Student: The target is an EthD domain-containing protein from bacteria: MIKRVSFLRRKEGMDREAFLAHWTGPHAAIVRQLPGLRGLRFGRVQSWTPEEAAWDGVGEVWFDSIEAAHEAFATEPYLAMLIADRKLFIGEAQSCFVEEQTVVPPPDGR

The starting nanobody, numbered sequentially along its chain, is: EVQLVESGGGLVQAGGSLRLSCVASGITLGGRMLAWYRQPPGNERDWVATILDSFTVYADSVKGRFTVSRDNAKNTLYLQMNSLEPEDTATYYCWDYEEDIWGQGTLVTVSS

Here is the predicted structure of the unmutated complex.
């Protein structure tokens, strides 16, 4: 199991609430359909240290492998839909893949 | 020159059905990514559904009740709304991802 973590900054001039609504609405609906998707979580950034480097959101998606993730994101029509949709709200993004090790389980199974 | 014109709105009782139409001119709808949005009275526009070719995605609040389709010969996008609830009361808009143009919308009122 691998997790892709994405840090997102909204487009210049975009209202933060509009960014978050689009991200968790129409964008999430497309991502939810990706083949091989095992999990999807959106985090609304509440604070950042150092503050000048702040991002607006943190997205997390789970797949069986990095290869499975690359294949999923390259699958049509999701590739075309995501390319078009990202232009509406994303100004900057950075991503990485992480292999997780749970040391203390999160509360409530979240 | 590009226009999207919504129609088919009206007054309907809860549990009823309506089919909305969005007729395009100045563009050909085939192959385009399109969406339905709605604006409840006094509120912001909310996303309803998006379609590309035969693939559709829906907001959770309408999934299973609403269906998007298109007729390329008529250059028309449809929204079939079933099991309507008072919370579905809104002005409905179709929207094209590429042109970023809205029509005047069509009002749907669902009474209890």
């Amino acid at each position: 199991m691998i997790k892709r973590v994405s840090f997102l900054r909204r487009k210049e001039g975009m209202d933060r609430e509009a960014f978050l609504a689009h991200w968790t609405g129409p964008h999430a609906a497309i991502v939810r359909q990706l083949p091989g998707l095992r999990g999807l979580r959106f985090g609304r950034v509440q604070s950042w240290t150092p503050e000048e480097a702040a991002w607006d959101g943190v997205g997390e998606v789970w797949f069986d492998s990095i290869e499975a993730a690359h294949e999923a994101f390259a699958t049509e029509p999701y590739l075309a839909m995501l390319i078009a949709d990202r232009k509406l709200f994303i100004g900057e993004a950075q991503s990485c893949f992480v292999e997780e090790q749970t040391v203390v389980p999160p509360p409530d199974g979240r | 020159e590009v226009q999207l014109v919504e129609s088919g709105g009206g007054l309907v009782q809860a549990g009823g059905s309506l089919r909305l139409s969005c007729v395009a001119s100045g563009i050909t709808l085939g192959g385009r990514m399109l969406a339905w949005y709605r604006q409840p009275p006094g509120n912001e526009r909310d996303w309803v559904a998006t379609i590309l070719d035969s693939f559709t995605v829906y907001a959770d609040s309408v999934k299973g009740r609403f269906t998007v389709s298109r007729d390329n010969a008529k250059n028309t996008l449809y929204l079939q709304m079933n099991s309507l609830e008072p919370e579905d009361t809104a002005t409905y808009y179709c929207w094209d991802y590429e042109e970023d143009i809205w029509g005047q919308g069509t009002l749907v009122t669902v009474s209890s």

Tutor: Every structure and binding effect here is a computed prediction rather than a measurement.

Student: The first trial combines L52Y, F55L and Y97F. In CDR2, Leu52 rests against target Met81 and Phe55 against target Pro77. In CDR3, Tyr97 touches target Asp85 and Leu88 and hydrogen-bonds to the aspartate. What happens?

Tutor: The variant ranks far lower than the starting design, our template, and cannot be placed reliably on the target. Phenylalanine lacks the hydroxyl for that hydrogen bond, but any of the mutations could be responsible.

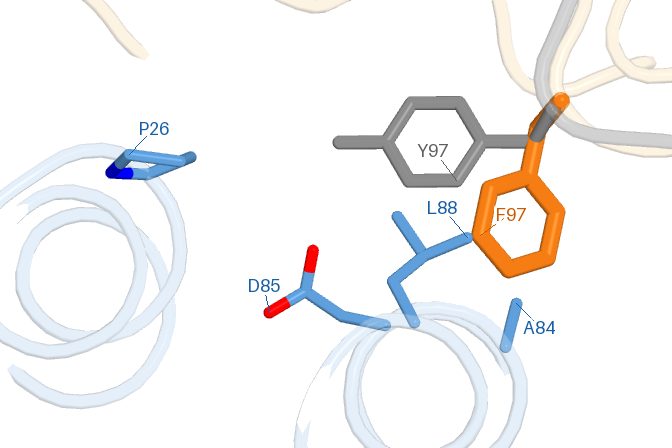
Y97F overlaid on the template's pose near target Asp85 and Leu88, with the old side chain gray, the new one orange and target residues blue. These views use one predicted model apiece and draw its polar contacts as dashes; the discussion ignores those that don't recur across predictions.

Student: What about L52I alone, at the contact with target Met81?

Tutor: The modelled interaction gets much weaker, and no dependable binding arrangement emerges. Isoleucine is just as hydrophobic but branches closer to the backbone, so shape probably matters here.

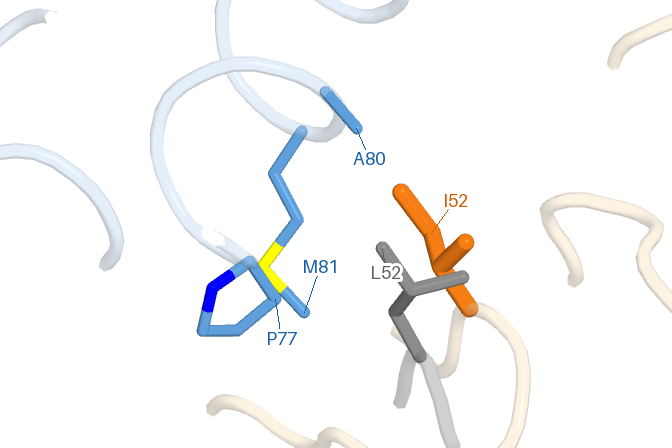
L52I beside target Pro77, Ala80 and Met81.

Student: Next, M33W joins F55I and Y97F. Met33, in CDR1, also lies against target Met81.

Tutor: This is expected to reduce affinity sharply, and the complex is too uncertain to read contacts from. Tryptophan may crowd the space that a flexible methionine fills, though its effect is not isolated.

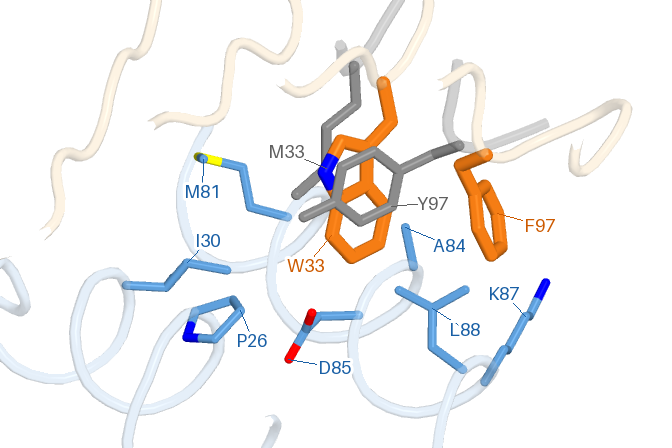
Y97F and M33W with target residues including Ile30, Met81, Asp85 and Leu88.

Student: And L52V, V57I and W95E? Besides Leu52, these replace Val57 in CDR2, which meets target Ala29, Ile30 and Gln33, and Trp95 in CDR3, which covers target Leu88.

Tutor: Together they are predicted to be strongly deleterious, leaving the binder's position unresolved. A charged glutamate is a poor partner for leucine, which is one possible cause among several.

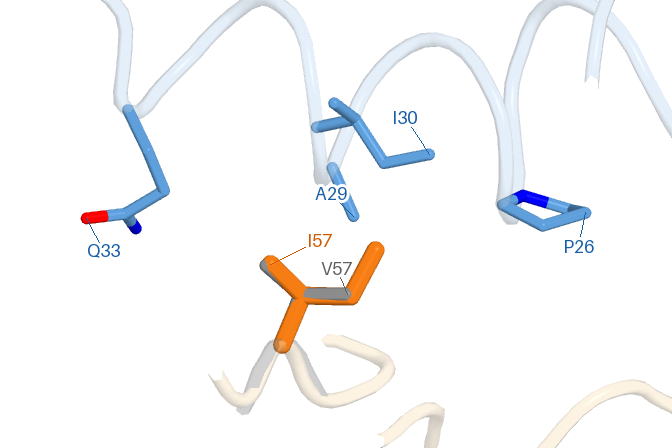
V57I overlaid on the template's pose near target Pro26, Ala29, Ile30 and Gln33.

Student: F55Y only adds a hydroxyl to the ring lying on target Pro77. How does it fare?

Tutor: It ranks far lower, without a trustworthy placement. Perhaps this spot has no room for a longer side chain with a polar tip.

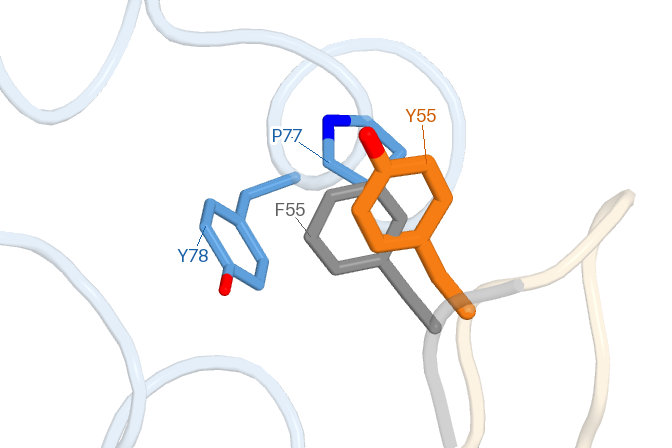
F55Y next to target Pro77 and Tyr78.

Student: Y97F by itself takes a hydroxyl away, from the tyrosine bonded to target Asp85.

Tutor: Predicted affinity falls steeply, and the docking becomes uncertain. Since the ring remains, the hydrogen bond is probably an important anchor. Its loss might suffice to explain the earlier combinations containing Y97F.

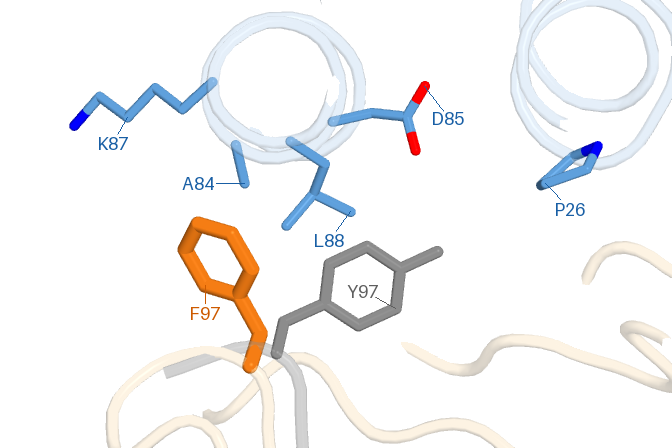
Y97F with target Ala84, Asp85, Lys87 and Leu88.

Student: Suppose M33V, F55I and V57W come together, changing the contacts with target Met81, Pro77 and the patch around Ala29.

Tutor: The modelled interaction gets far weaker, with no clear way of binding. Valine may fall short of target Met81, or tryptophan may overfill the patch; this trial cannot tell.

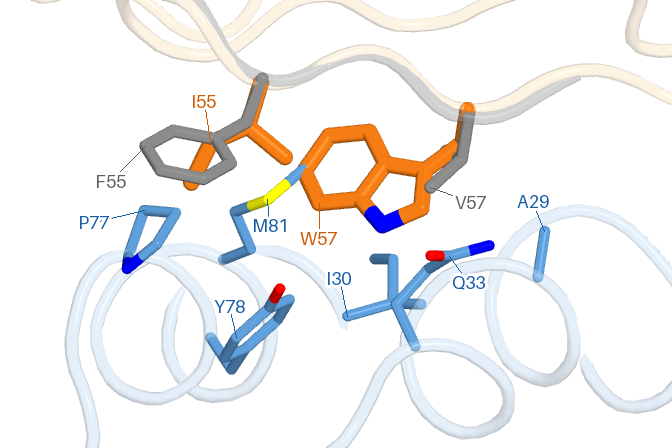
V57W and F55I overlaid on the template's pose near target Ala29, Ile30, Gln33, Pro77 and Tyr78.

Student: Then L52R, with F55I and Y97F, puts a charge where leucine meets target Met81.

Tutor: That set ranks far lower and yields no reliable complex. Burying arginine would be costly, but Y97F already has a similar effect alone. The starting design remains the template.

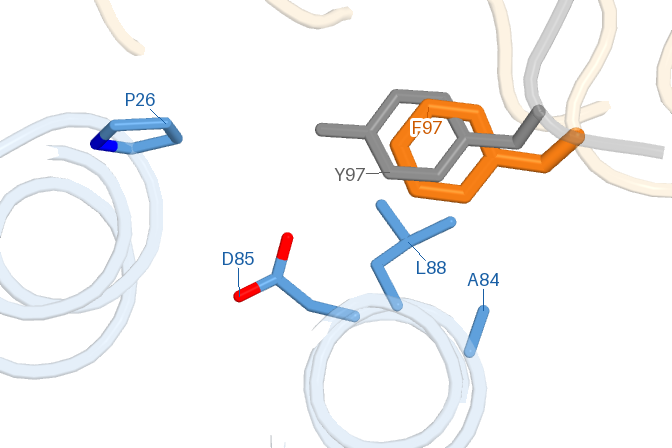
Y97F near target Pro26, Ala84, Asp85 and Leu88.

Student: What of G31D and L34I in CDR1, plus D53G in CDR2? None of the original residues keeps a steady contact with the target.

Tutor: They are expected to enhance affinity, and the variant becomes the template. The new residues make no steady contacts either. Binder Leu52 now also reaches target Ala80, while binder Tyr97 loses its packing against target Asp85. The loops may settle differently, but the contacts do not clearly explain the gain.

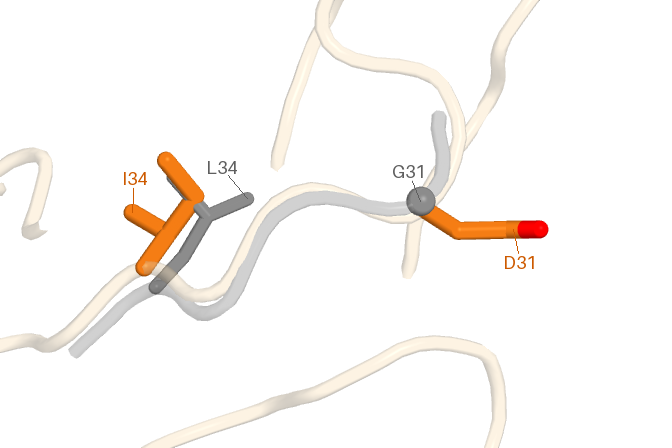
G31D and L34I, with no target residue close enough to draw.

Student: On that template, T50W enlarges a CDR2 threonine that only grazes target Met81.

Tutor: It is predicted to be highly deleterious, and the binder finds no convincing position. A light contact need not mean spare room, and the large indole probably does not fit.

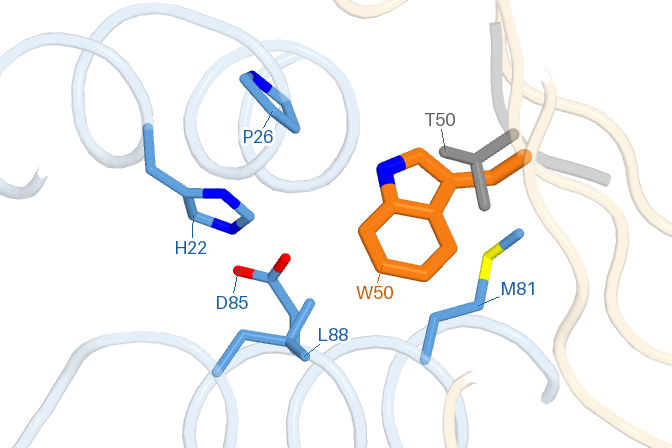
T50W among target His22, Pro26, Met81, Asp85 and Leu88.

Student: How about L52V alone, now that the leucine touches target Ala80 as well as Met81?

Tutor: It ranks far below the template, again with an uncertain placement. Like isoleucine, valine branches next to the backbone, and it is shorter too, so it probably cannot reproduce leucine's fit.

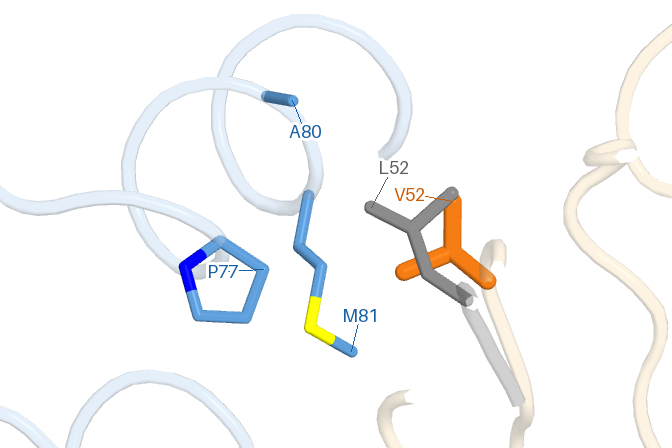
L52V beside target Pro77, Ala80 and Met81.

Student: F55V replaces a ring that, in this template, contacts target Gln33, Pro77, Tyr78 and Met81.

Tutor: The modelled interaction gets stronger, so F55V is carried forward. Valine keeps only target Pro77 and Tyr78, while binder Leu52 gains a contact with that proline. A compact side chain may let CDR2 settle more comfortably, which would also fit the result with the larger tyrosine.

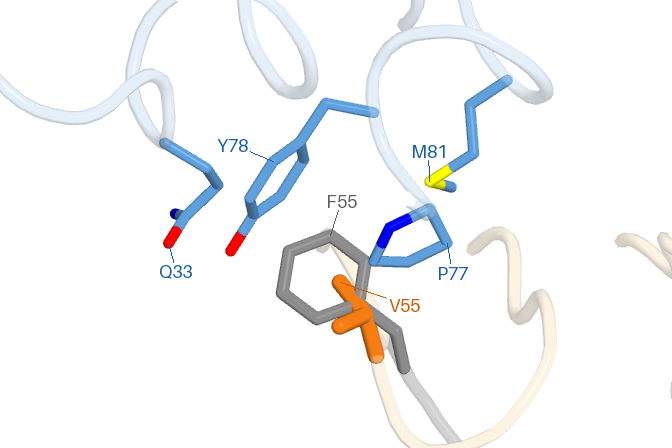
F55V with target Gln33, Pro77, Tyr78 and Met81.

Student: Now S54G, V55A and V57L, all in CDR2. Ser54 has no steady partner, Val55 touches target Pro77 and Tyr78, and Val57 sits on target Ala29, Ile30 and Gln33.

Tutor: A large drop in affinity is predicted, and the binding arrangement is unclear. Glycine could loosen the loop, alanine could be too small, or leucine too long; the effects cannot be separated.

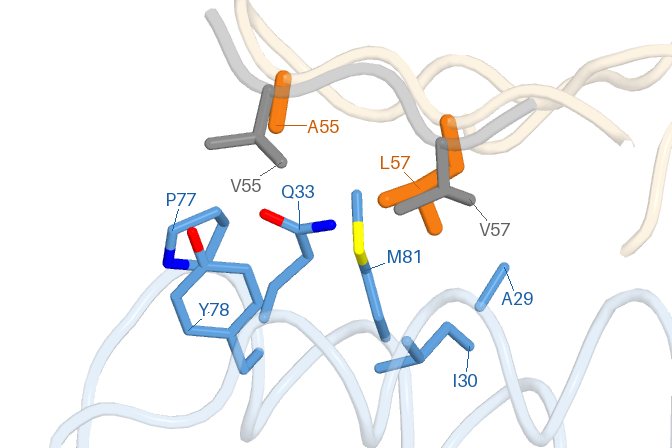
V57L and V55A near target Ala29, Ile30, Gln33, Pro77 and Tyr78.

Student: What about R32S in CDR1, with E98S and D100K in CDR3? These charged binder residues all lack steady target contacts.

Tutor: The combination is predicted to be beneficial and gives a new template. Neither serine makes a steady contact, binder Lys100 just brushes target Leu88, and binder Tyr97 gains target Ala84. Removing acidic residues from CDR3 might ease its approach to target Asp85, but no single mutation can be credited.

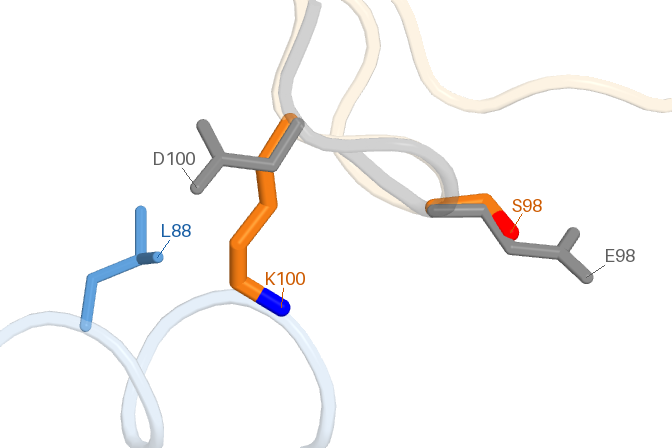
D100K and E98S with target Leu88.

Student: L52V returns in this background, where the leucine spans target Pro77, Ala80 and Met81.

Tutor: It ranks far lower. The binder adopts a different pose, with valine against target Ile30 and Met81. Leucine's reach seems to help hold the template's orientation.

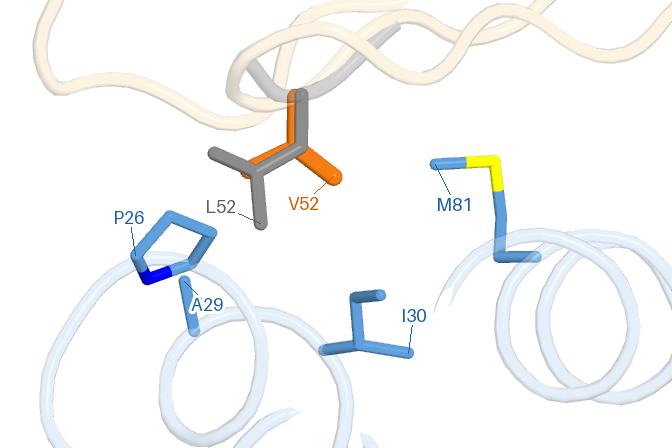
L52V near target Pro26, Ala29, Ile30 and Met81, with the old binder overlaid on the new pose.

Student: And M33F, putting a ring where binder Met33 meets target Met81?

Tutor: The modelled interaction gets much weaker. Phenylalanine touches target Ala29, Ile30, Gln33 and Met81, but in a changed pose. The rigid ring may force that rearrangement, so a residue with more neighbours need not make a better interface.

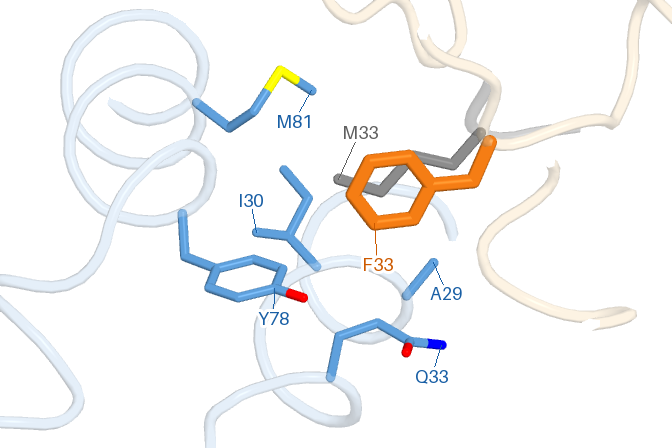
M33F near target Ala29, Ile30, Gln33 and Met81, with the old binder overlaid on the new pose.

Student: V57G removes the side chain that rests on target Ala29, Ile30 and Gln33.

Tutor: That is expected to reduce affinity greatly. The binder shifts, leaving glycine only faintly touching target Ala80 and Met81. Losing valine's packing and backbone restraint probably unseats the loop.

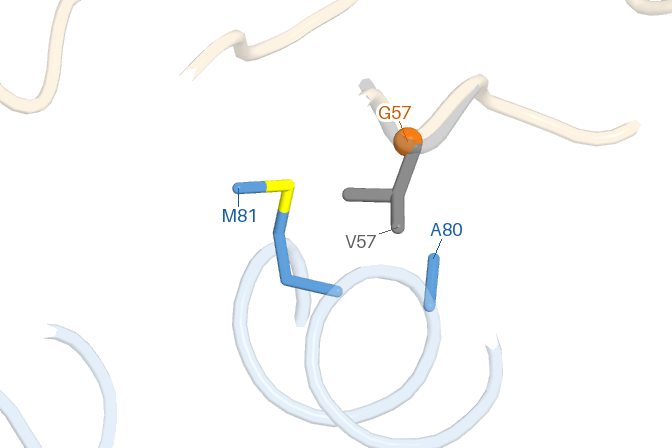
V57G near target Ala80 and Met81, with the old binder overlaid on the new pose.

Student: Which design comes out best overall?

Tutor: The one carrying G31D, R32S, L34I, D53G, F55V, E98S and D100K. It ranks far higher than the start, and its interface is predicted with confidence: EVQLVESGGGLVQAGGSLRLSCVASGITLGDSMIAWYRQPPGNERDWVATILGSVTVYADSVKGRFTVSRDNAKNTLYLQMNSLEPEDTATYYCWDYSEKIWGQGTLVTVSS

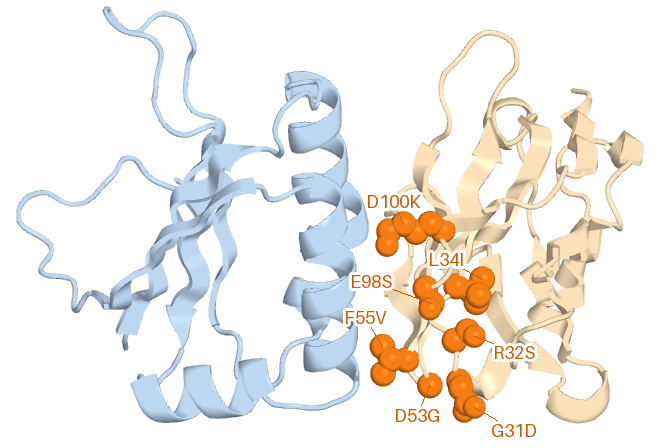
The final complex, with the target pale blue, the binder pale orange and side chains that differ from the start as orange spheres.

Student: So what does this target want from a binder?

Tutor: The predictions favor closely fitted hydrophobic side chains against its helices. Around target Pro77 to Met81, that means a flexible methionine at binder position 33, leucine at 52 and a compact valine at 55. Binder Val57 covers target Ala29, Ile30 and Gln33. Binder Trp95 and Tyr97 meet target Leu88, with the tyrosine also lying against target Ala84 and Asp85 and hydrogen-bonding to the latter.

In the binder's framework, Trp47 lies on target Gly25, Pro26 and Ala29, and Asp60 forms a salt bridge with target Arg32, whose like charge is close to binder Lys63. None of these framework positions is varied, so their importance is untested.

The predictions argue against large rings at binder positions 33 and 50, isoleucine or valine at 52, tyrosine at 55, glycine at 57, and losing the hydroxyl at 97. They favor preserving that core while adjusting the loop residues around it.